# Substitutions in a nanobody directed at ribosomal protein bL9

The surface covered by this nanobody consists of a helical stretch and neighbouring loops, with aliphatic side chains lying among polar and charged ones. It belongs to the large ribosomal subunit protein bL9 of an Actinomycetes bacterium. All structures and outcomes here are computed predictions, and no binding was measured.

Target sequence: MPDAVLLQDVAGVGSKGSVVAVSKGYLRNYLVPRKLAQPATKSSLAVAEQAVASQAAAKAQIAVHSAELAELLGNTTLTISRQAGDDGRLFGSVTNADVAEAIKEARGVDLDRRKIKLDEPIKQTGTFMVELELEGGVAATVKTMVVAQ

Starting nanobody: QVQLVESGGGSVQAGGSLRLSCAASGSLSETSQLGWFRQAPGKEREGVAALVRLFGRAYYANSVKGRFTVSLDNAKNTVYLQMNSLKPEDTALYYCAASTLITYNIYGENYYRYWGQGTQVTVSA

Modelled complex:
Amino acid sequence: MPDAVLLQDVAGVGSKGSVVAVSKGYLRNYLVPRKLAQPATKSSLAVAEQAVASQAAAKAQIAVHSAELAELLGNTTLTISRQAGDDGRLFGSVTNADVAEAIKEARGVDLDRRKIKLDEPIKQTGTFMVELELEGGVAATVKTMVVAQ
Amino acid sequence: QVQLVESGGGSVQAGGSLRLSCAASGSLSETSQLGWFRQAPGKEREGVAALVRLFGRAYYANSVKGRFTVSLDNAKNTVYLQMNSLKPEDTALYYCAASTLITYNIYGENYYRYWGQGTQVTVSA
Repeated sequence: MPDAVLLQDVAGVGSKGSVVAVSKGYLRNYLVPRKLAQPATKSSLAVAEQAVASQAAAKAQIAVHSAELAELLGNTTLTISRQAGDDGRLFGSVTNADVAEAIKEARGVDLDRRKIKLDEPIKQTGTFMVELELEGGVAATVKTMVVAQ
Repeated sequence: QVQLVESGGGSVQAGGSLRLSCAASGSLSETSQLGWFRQAPGKEREGVAALVRLFGRAYYANSVKGRFTVSLDNAKNTVYLQMNSLKPEDTALYYCAASTLITYNIYGENYYRYWGQGTQVTVSA
């Protein structure tokens, strides 16, 4: 079975840039015509190795950037004001979108609200340690104070 | 509003150096994220270097690390890309880009709201 370098992710075969062993017919008649793979040669393997190294280096730098963000957020206290009853229950709630907007306003950081791990909206006043999952697998927390108006 | 104008492109032989400048008009702040991107003919635009002002940290694509340096002159509101040891594969249209916010992905072009027109860099063998 000849080796091939994948040009795209191929389900059940491998990820982009990986070297896989495939049947000669599968490579020639399916993968190559669809630009999903190319035969492994000394040249194509060298290119694939450089691509993997470049992806790993980019991933490492994104993780460094995420660590800076995590440190910034870890030193941040958000204050979110909402209407609440005398018992501290909010008339509404605080969602991950509200936390994302508070972060943007407090620190000028634009985060996708889906990165904010809030299992349920916050429905009472109090102090909450809100968790985030940043790019590169880096976890962060931000102290969030929900106060009555 | 931020407007960006690149300059300093040109032709150079392999091994040579060029310095690109990106003059910014409008307000940049400590939360500004500044990037250089390039697009070679027939290829997707790719991030080359970025600077996050608040962190004081520069980031580089692996293909240019050690050869390129990004810097900011706050007094002139100008971002520079010093390109040393240039190779023919560095031939591309180079863009300066900015975001007024720090984003979680410094390489994603969609996170940069402001773009220059581009300046051509050609490196002959």

Both chains are numbered sequentially, without an antibody numbering scheme. Residues belong to the binder unless marked as the target's. In each round, a script makes substitutions in the current lead, the best design up to that point.

## Round 1: T103L

Thr103, in CDR3, forms a backbone hydrogen bond with target His65. Replacing it with leucine brings a large predicted loss, and the model no longer places the nanobody with confidence. Leucine has the same backbone groups, so the likely difficulty is its larger, nonpolar side chain.

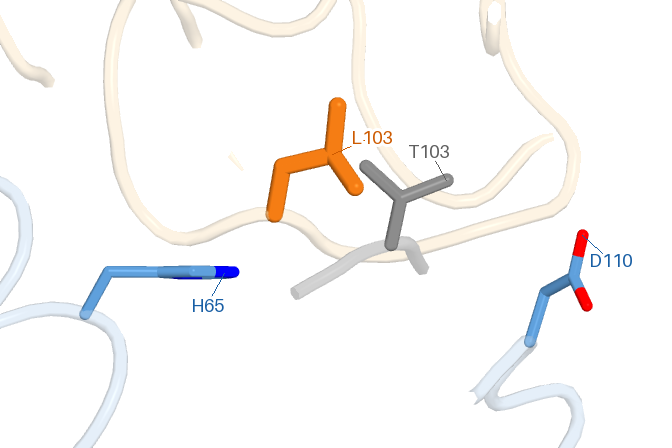
T103L is superimposed on the lead's pose near target His65 and Asp110, with the old side chain gray, the new one orange and target residues blue. Dashes in these pictures mark polar contacts in a single prediction; the discussion ignores those that don't recur across predictions.

## Round 2: Y104M

Tyr104, also in CDR3, rests against target Lys115 and Glu135. With methionine here, the modelled interface improves greatly, and the variant becomes the current lead. Met104 keeps those partners and also reaches target Leu111, Asp112 and Leu134. A flexible, unbranched chain probably settles between the leucines more easily than a rigid ring.

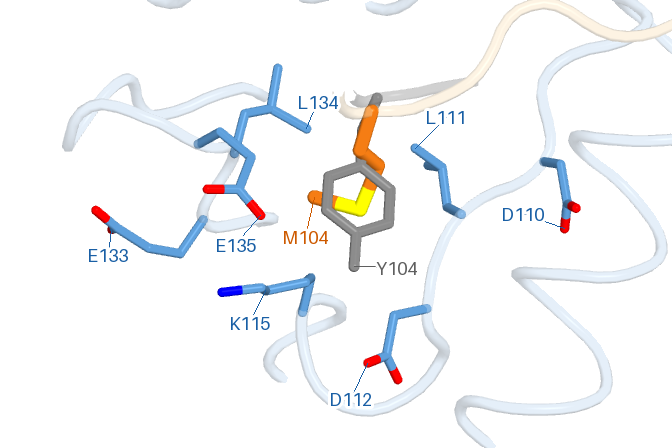
Y104M is shown with target Leu111, Asp112, Lys115, Leu134 and Glu135.

## Round 3: R57S/Y59F/I102L/Y107G

In CDR2, Arg57 touches target Val64 and forms a salt bridge with target Glu68, while Tyr59 lies against target Gln61 and His65, hydrogen bonding to the latter. In CDR3, Ile102 contacts target Val109 and pairs its backbone with target Gly108 and Asp110. Tyr107 hydrogen bonds to target Gln61 and touches target Ala58 and Ile62.

The variant comes out far behind in the prediction, with no reliable placement. Losing a charge, a hydroxyl and an entire aromatic side chain could each contribute.

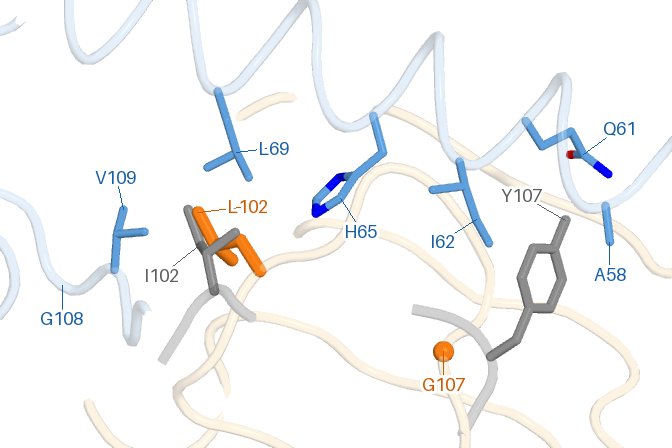
I102L and Y107G are overlaid on the lead's pose near target Gln61, Ile62 and Val109.

## Round 4: V52H/L101N/N105F

Val52 in CDR2 grazes target His65. In CDR3, Leu101 lies on target Lys104, Gly108 and Asp110, and Asn105 meets target Ile62. This combination is a much poorer predicted binder, and its position on the target is uncertain. The new rings may crowd the helix, or asparagine may cover less surface than Leu101 did.

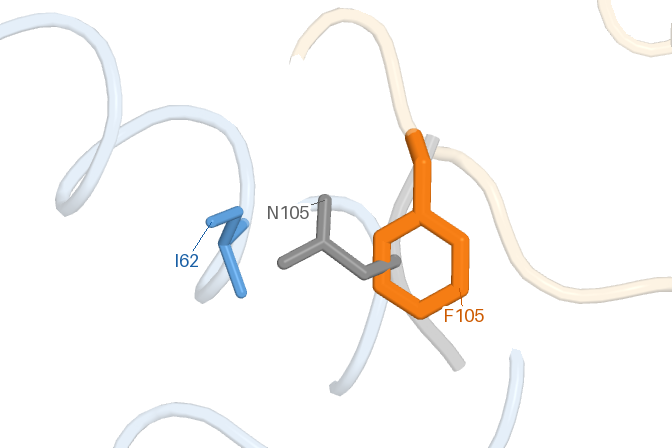
N105F is placed on the lead's pose beside target Ile62.

## Round 5: F55N/M104V/I106L

Phe55 in CDR2 covers target His65, Glu68 and Leu69. Met104 reaches target Leu111 and Leu134, and Ile106 in CDR3 touches target His65. The modelled interface deteriorates sharply, leaving no dependable pose. Shortening the side chains at 55 and 104 plausibly removes nonpolar contact, although no substitution is isolated.

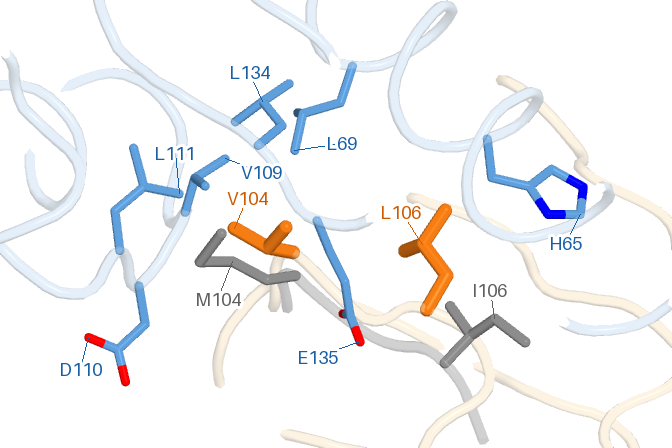
M104V and I106L are shown with target His65, Leu69, Leu111 and Leu134.

## Round 6: L54R/M104E/I106Y

Leu54 in CDR2 contacts target Leu72, Met104 sits among target Leu111, Lys115, Leu134 and Glu135, and Ile106 rests on target His65. The variant comes out ahead in the prediction, and all three substitutions pass into the current lead.

Glu104 still touches target Leu111, and adds a salt bridge to target Lys115 and a hydrogen bond to the backbone of target Glu135. Tyr106 spans target Gln61 and His65. These additions may outweigh the apparently unfavorable approach of Arg54 to target Arg107, another positive charge, but the credit cannot be divided.

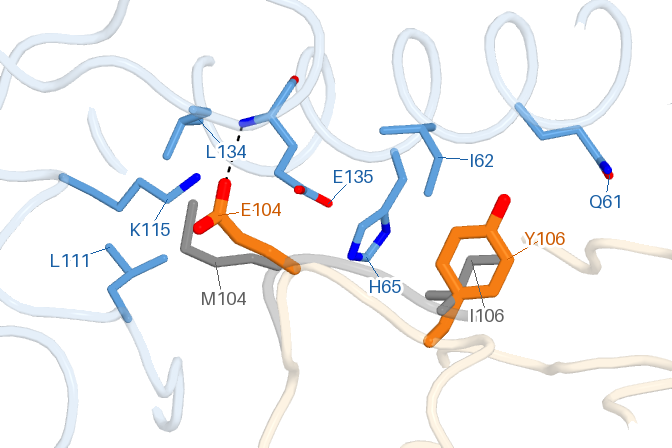
M104E and I106Y are shown with target Gln61, His65, Leu111, Lys115 and Glu135.

## Round 7: F55Y/L101I/Y107N

Phe55 sits against target His65, Glu68, Leu69 and Leu72, and Leu101 against target Lys104, Gly108 and Asp110. Tyr107 now has no persistent partner. The predicted loss is large, and no trustworthy pose emerges. A hydroxyl at 55 may suit the neighbouring leucines poorly, though the other substitutions could instead disturb CDR3.

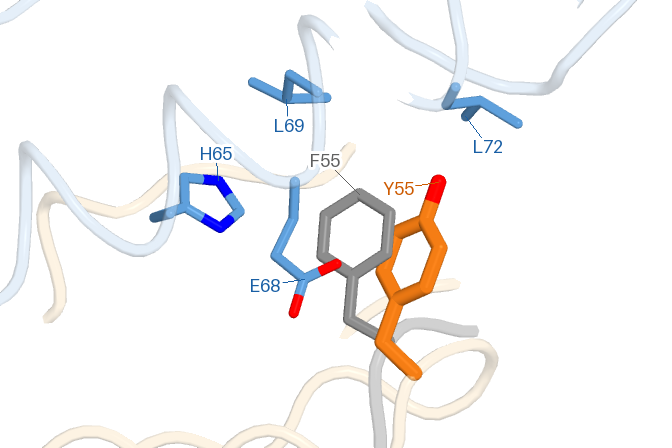
F55Y is overlaid on the lead's pose among target His65, Glu68, Leu69 and Leu72.

## Round 8: R54S/R57I/E104L

Arg54 lies near target Arg107, while Arg57 and Glu104 form salt bridges with target Glu68 and Lys115, respectively. The variant falls far behind in the prediction and cannot be placed reliably. Removing both bridges probably costs more than any relief of repulsion at 54 returns.

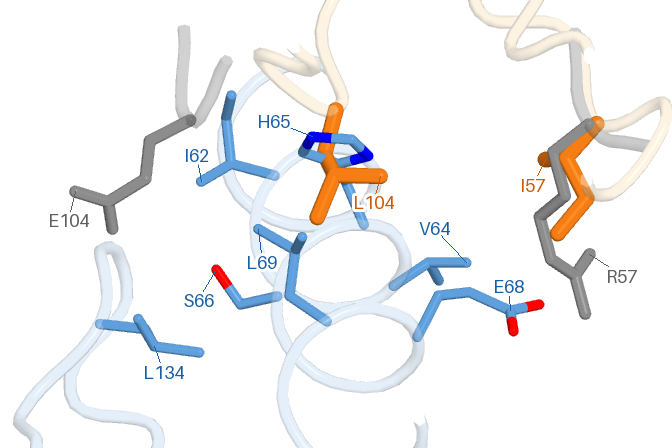
E104L and R57I are set on the lead's pose near target Val64, Glu68, Leu69 and Leu134.

## Round 9: F55Y/Y59L/I102V/Y107W

Phe55 covers the helix around target Leu69, Tyr59 hydrogen bonds to target His65, and Ile102 touches target Val109, while Tyr107 makes no lasting contact. The result is a far poorer predicted binder without a settled pose. Leucine cannot supply the side-chain hydrogen bond of Tyr59. F55Y also recurs from round 7, which makes it suspect without establishing it as the cause.

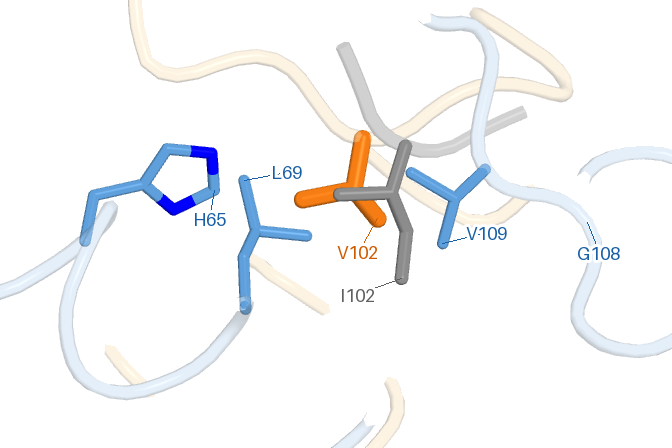
I102V is superimposed on the lead's pose near target Leu69, Gly108 and Val109.

## Round 10: E104K

Glu104 pairs with target Lys115 and hydrogen bonds to the backbone of target Glu135. Reversing its charge produces a large predicted loss, and the placement becomes uncertain. Lysine would face a like charge in target Lys115. Since methionine also serves here, repulsion is a likelier explanation than the missing salt bridge alone.

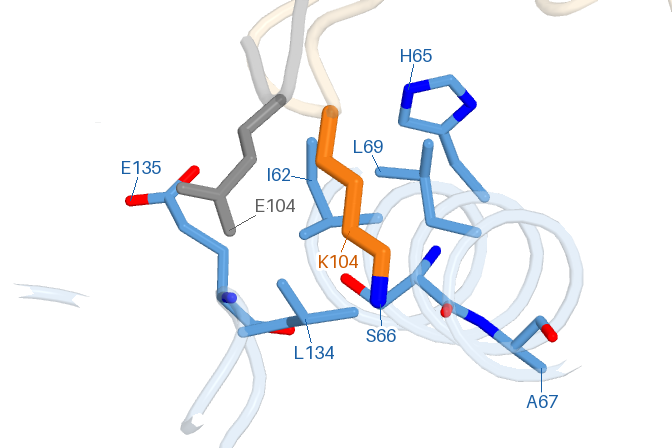
E104K is laid on the lead's pose with target His65, Leu69, Leu134 and Glu135.

## Round 11: Y59I/I102L/T103S/Y107F

Tyr59 and the backbone of Thr103 both hydrogen bond to target His65. Ile102 runs alongside target Gly108, Val109 and Asp110, and Tyr107 has no stable contact. The modelled interface deteriorates greatly.

Leu102 preserves the backbone pairing, but Ile59 touches only target Gln61, and Ser103 merely brushes target Asp110. Elsewhere, Arg57 no longer rests against target Glu68 and Thr31 leaves target Gly108, while Glu104 meets target Leu69 and Tyr111 meets target Asp110. Losing the bonds to target His65 may let the nanobody shift.

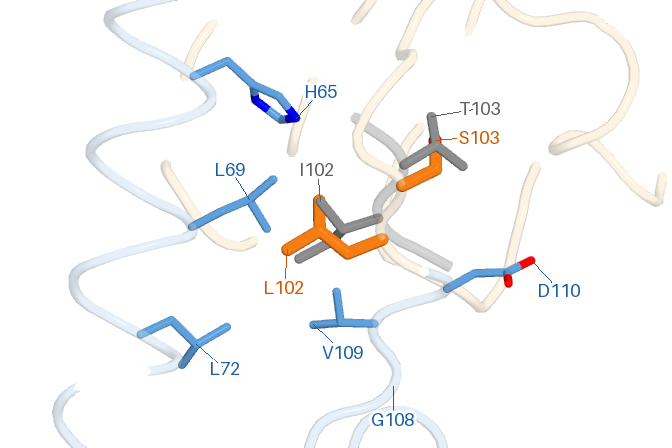
I102L and T103S are shown with target His65, Gly108, Val109 and Asp110.

## Round 12: R57Y/T103L/E104Y

Arg57 pairs with target Glu68, Thr103 bonds to target His65, and Glu104 pairs with target Lys115. The variant is a much poorer predicted binder, with no credible pose. T103L may be sufficient explanation, given round 1, and neither tyrosine can replace a salt bridge.

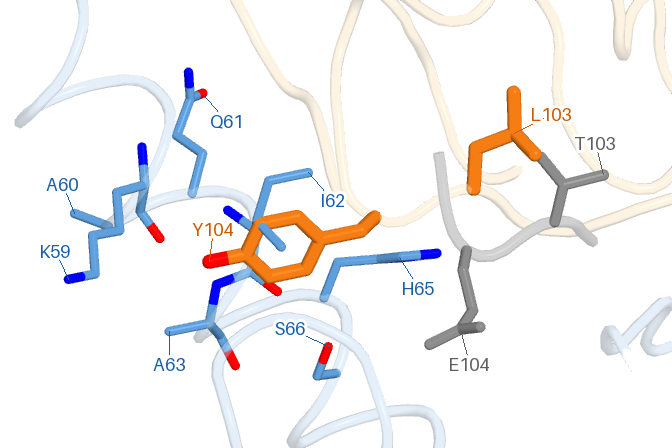
E104Y and T103L are overlaid on the lead's pose near target Gln61, Ile62 and His65.

## Round 13: V52Q/R57M/E104K

Val52 is at the edge of target His65, and Arg57 and Glu104 engage target Glu68 and Lys115. This variant comes out well behind in the prediction, by a large margin, and its pose is unresolved. Because E104K has that effect alone, little can be learned about the other substitutions.

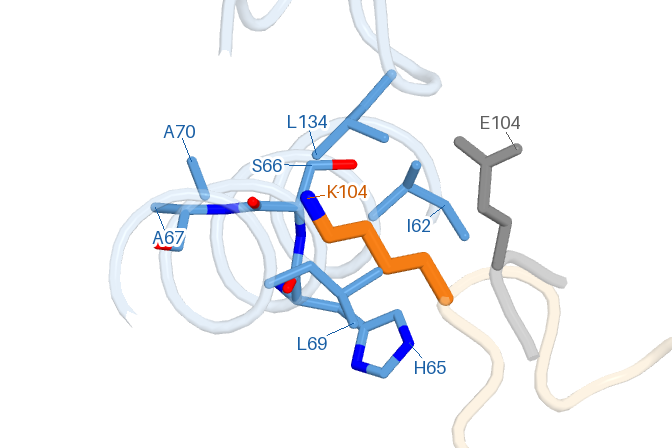
E104K is superimposed on the lead's pose near target Ile62, His65, Leu69 and Leu134.

## Round 14: E30D/L101Y/G108A/Y111K

Leu101 contacts target Lys104, Gly108 and Asp110. The binder's Glu30 in CDR1, and its Gly108 and Tyr111 in CDR3, have no regular partners. The set yields a predicted gain and is carried forward as the current lead.

Lys111 forms a salt bridge with target Asp110, and Tyr101 covers the same residues as leucine did. Asp30 and Ala108 make no steady contact, and Thr31 loses touch with target Gly108. The new charge pair is a plausible source of the gain, though it is not tested alone.

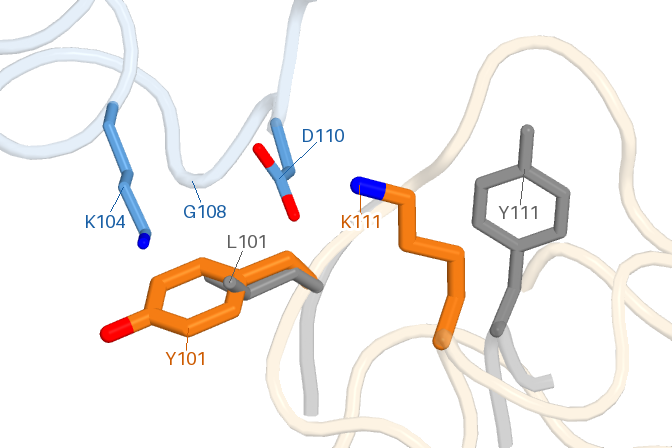
L101Y and Y111K are shown with target Lys104, Gly108 and Asp110.

## Round 15: F55I/R57F/Y101L

Phe55 spans target His65, Glu68, Leu69 and Leu72, Arg57 touches target Val64 and pairs with target Glu68, and Tyr101 lies over target Lys104, Gly108 and Asp110. The predicted loss is large.

Ile55 and Phe57 each touch only target Glu68, the salt bridge from 57 is gone, and Glu104 no longer rests against target Lys115. Leu101 retains its partners and served in earlier leads, so the weakened CDR2 contacts are the likelier cause.

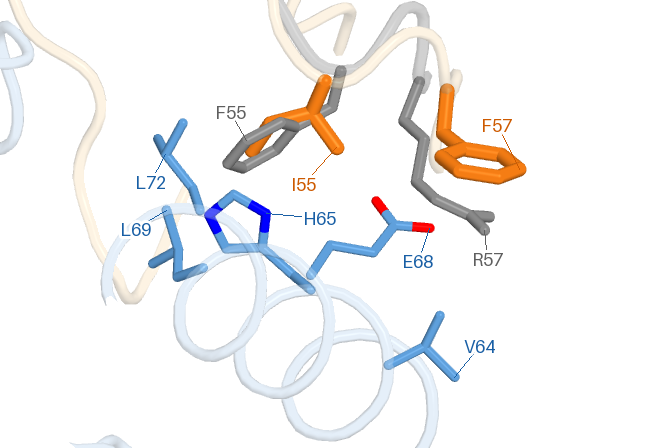
F55I and R57F are shown with target Val64, His65, Glu68, Leu69 and Leu72.

## Round 16: Y101L/I102E/Y106Q

Tyr101 and Ile102 lie along the target loop from Gly108 to Asp110, and Tyr106 covers target Ile62 and His65. The variant comes out behind in the prediction, so the current lead stands.

Leu101 keeps its contacts and Glu102 keeps the backbone pairing. Glu102 and Gln106 both hydrogen bond to target His65, and Arg54 bonds to the backbone of target Arg107. However, packing is lost against the target's Val109, Ile62, Leu72 and Lys115. The new hydrogen bonds apparently do not repay that largely nonpolar contact.

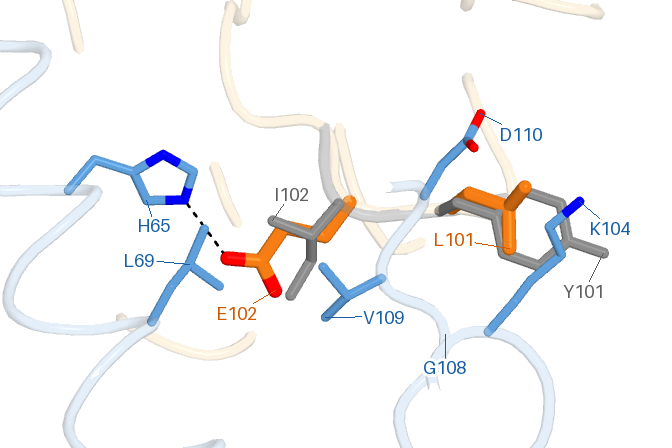
I102E and Y101L are shown with target His65, Lys104, Gly108, Val109 and Asp110.

## The resulting design

The best design is that of round 14, which differs from the start by E30D/L54R/L101Y/Y104E/I106Y/G108A/Y111K. It is a far better predicted binder than the starting nanobody, and its interface is modelled with confidence.

Final sequence: QVQLVESGGGSVQAGGSLRLSCAASGSLSDTSQLGWFRQAPGKEREGVAALVRRFGRAYYANSVKGRFTVSLDNAKNTVYLQMNSLKPEDTALYYCAASTYITENYYAENKYRYWGQGTQVTVSA

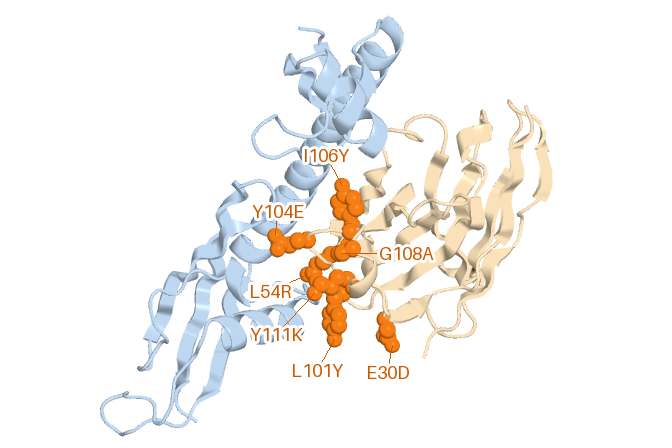
The whole final complex is shown with the target pale blue, the binder pale orange and side chains that differ from the start as orange spheres.

## What the target asks of a binder

Along the target helix, the predictions favor Phe55 against target Leu69 and Leu72, a positive Arg57 opposite target Glu68, and Tyr59 and Tyr106 around target His65. Along the adjoining loop, they favor an aliphatic Ile102 that covers target Val109 while pairing its backbone, a compact Thr103, tyrosine or leucine at 101, and Lys111 opposite target Asp110. Position 104 appears to need a flexible, unbranched side chain reaching target Leu111 and Lys115, with methionine favored over tyrosine and glutamate present in the best design.

The clearest things to avoid are leucine at 103 and lysine at 104, each a large predicted loss by itself. The remaining cautions rest on combined substitutions: the predictions disfavor variants that replace Phe55, Arg57 or Tyr59, or that trade nonpolar packing for extra hydrogen bonds.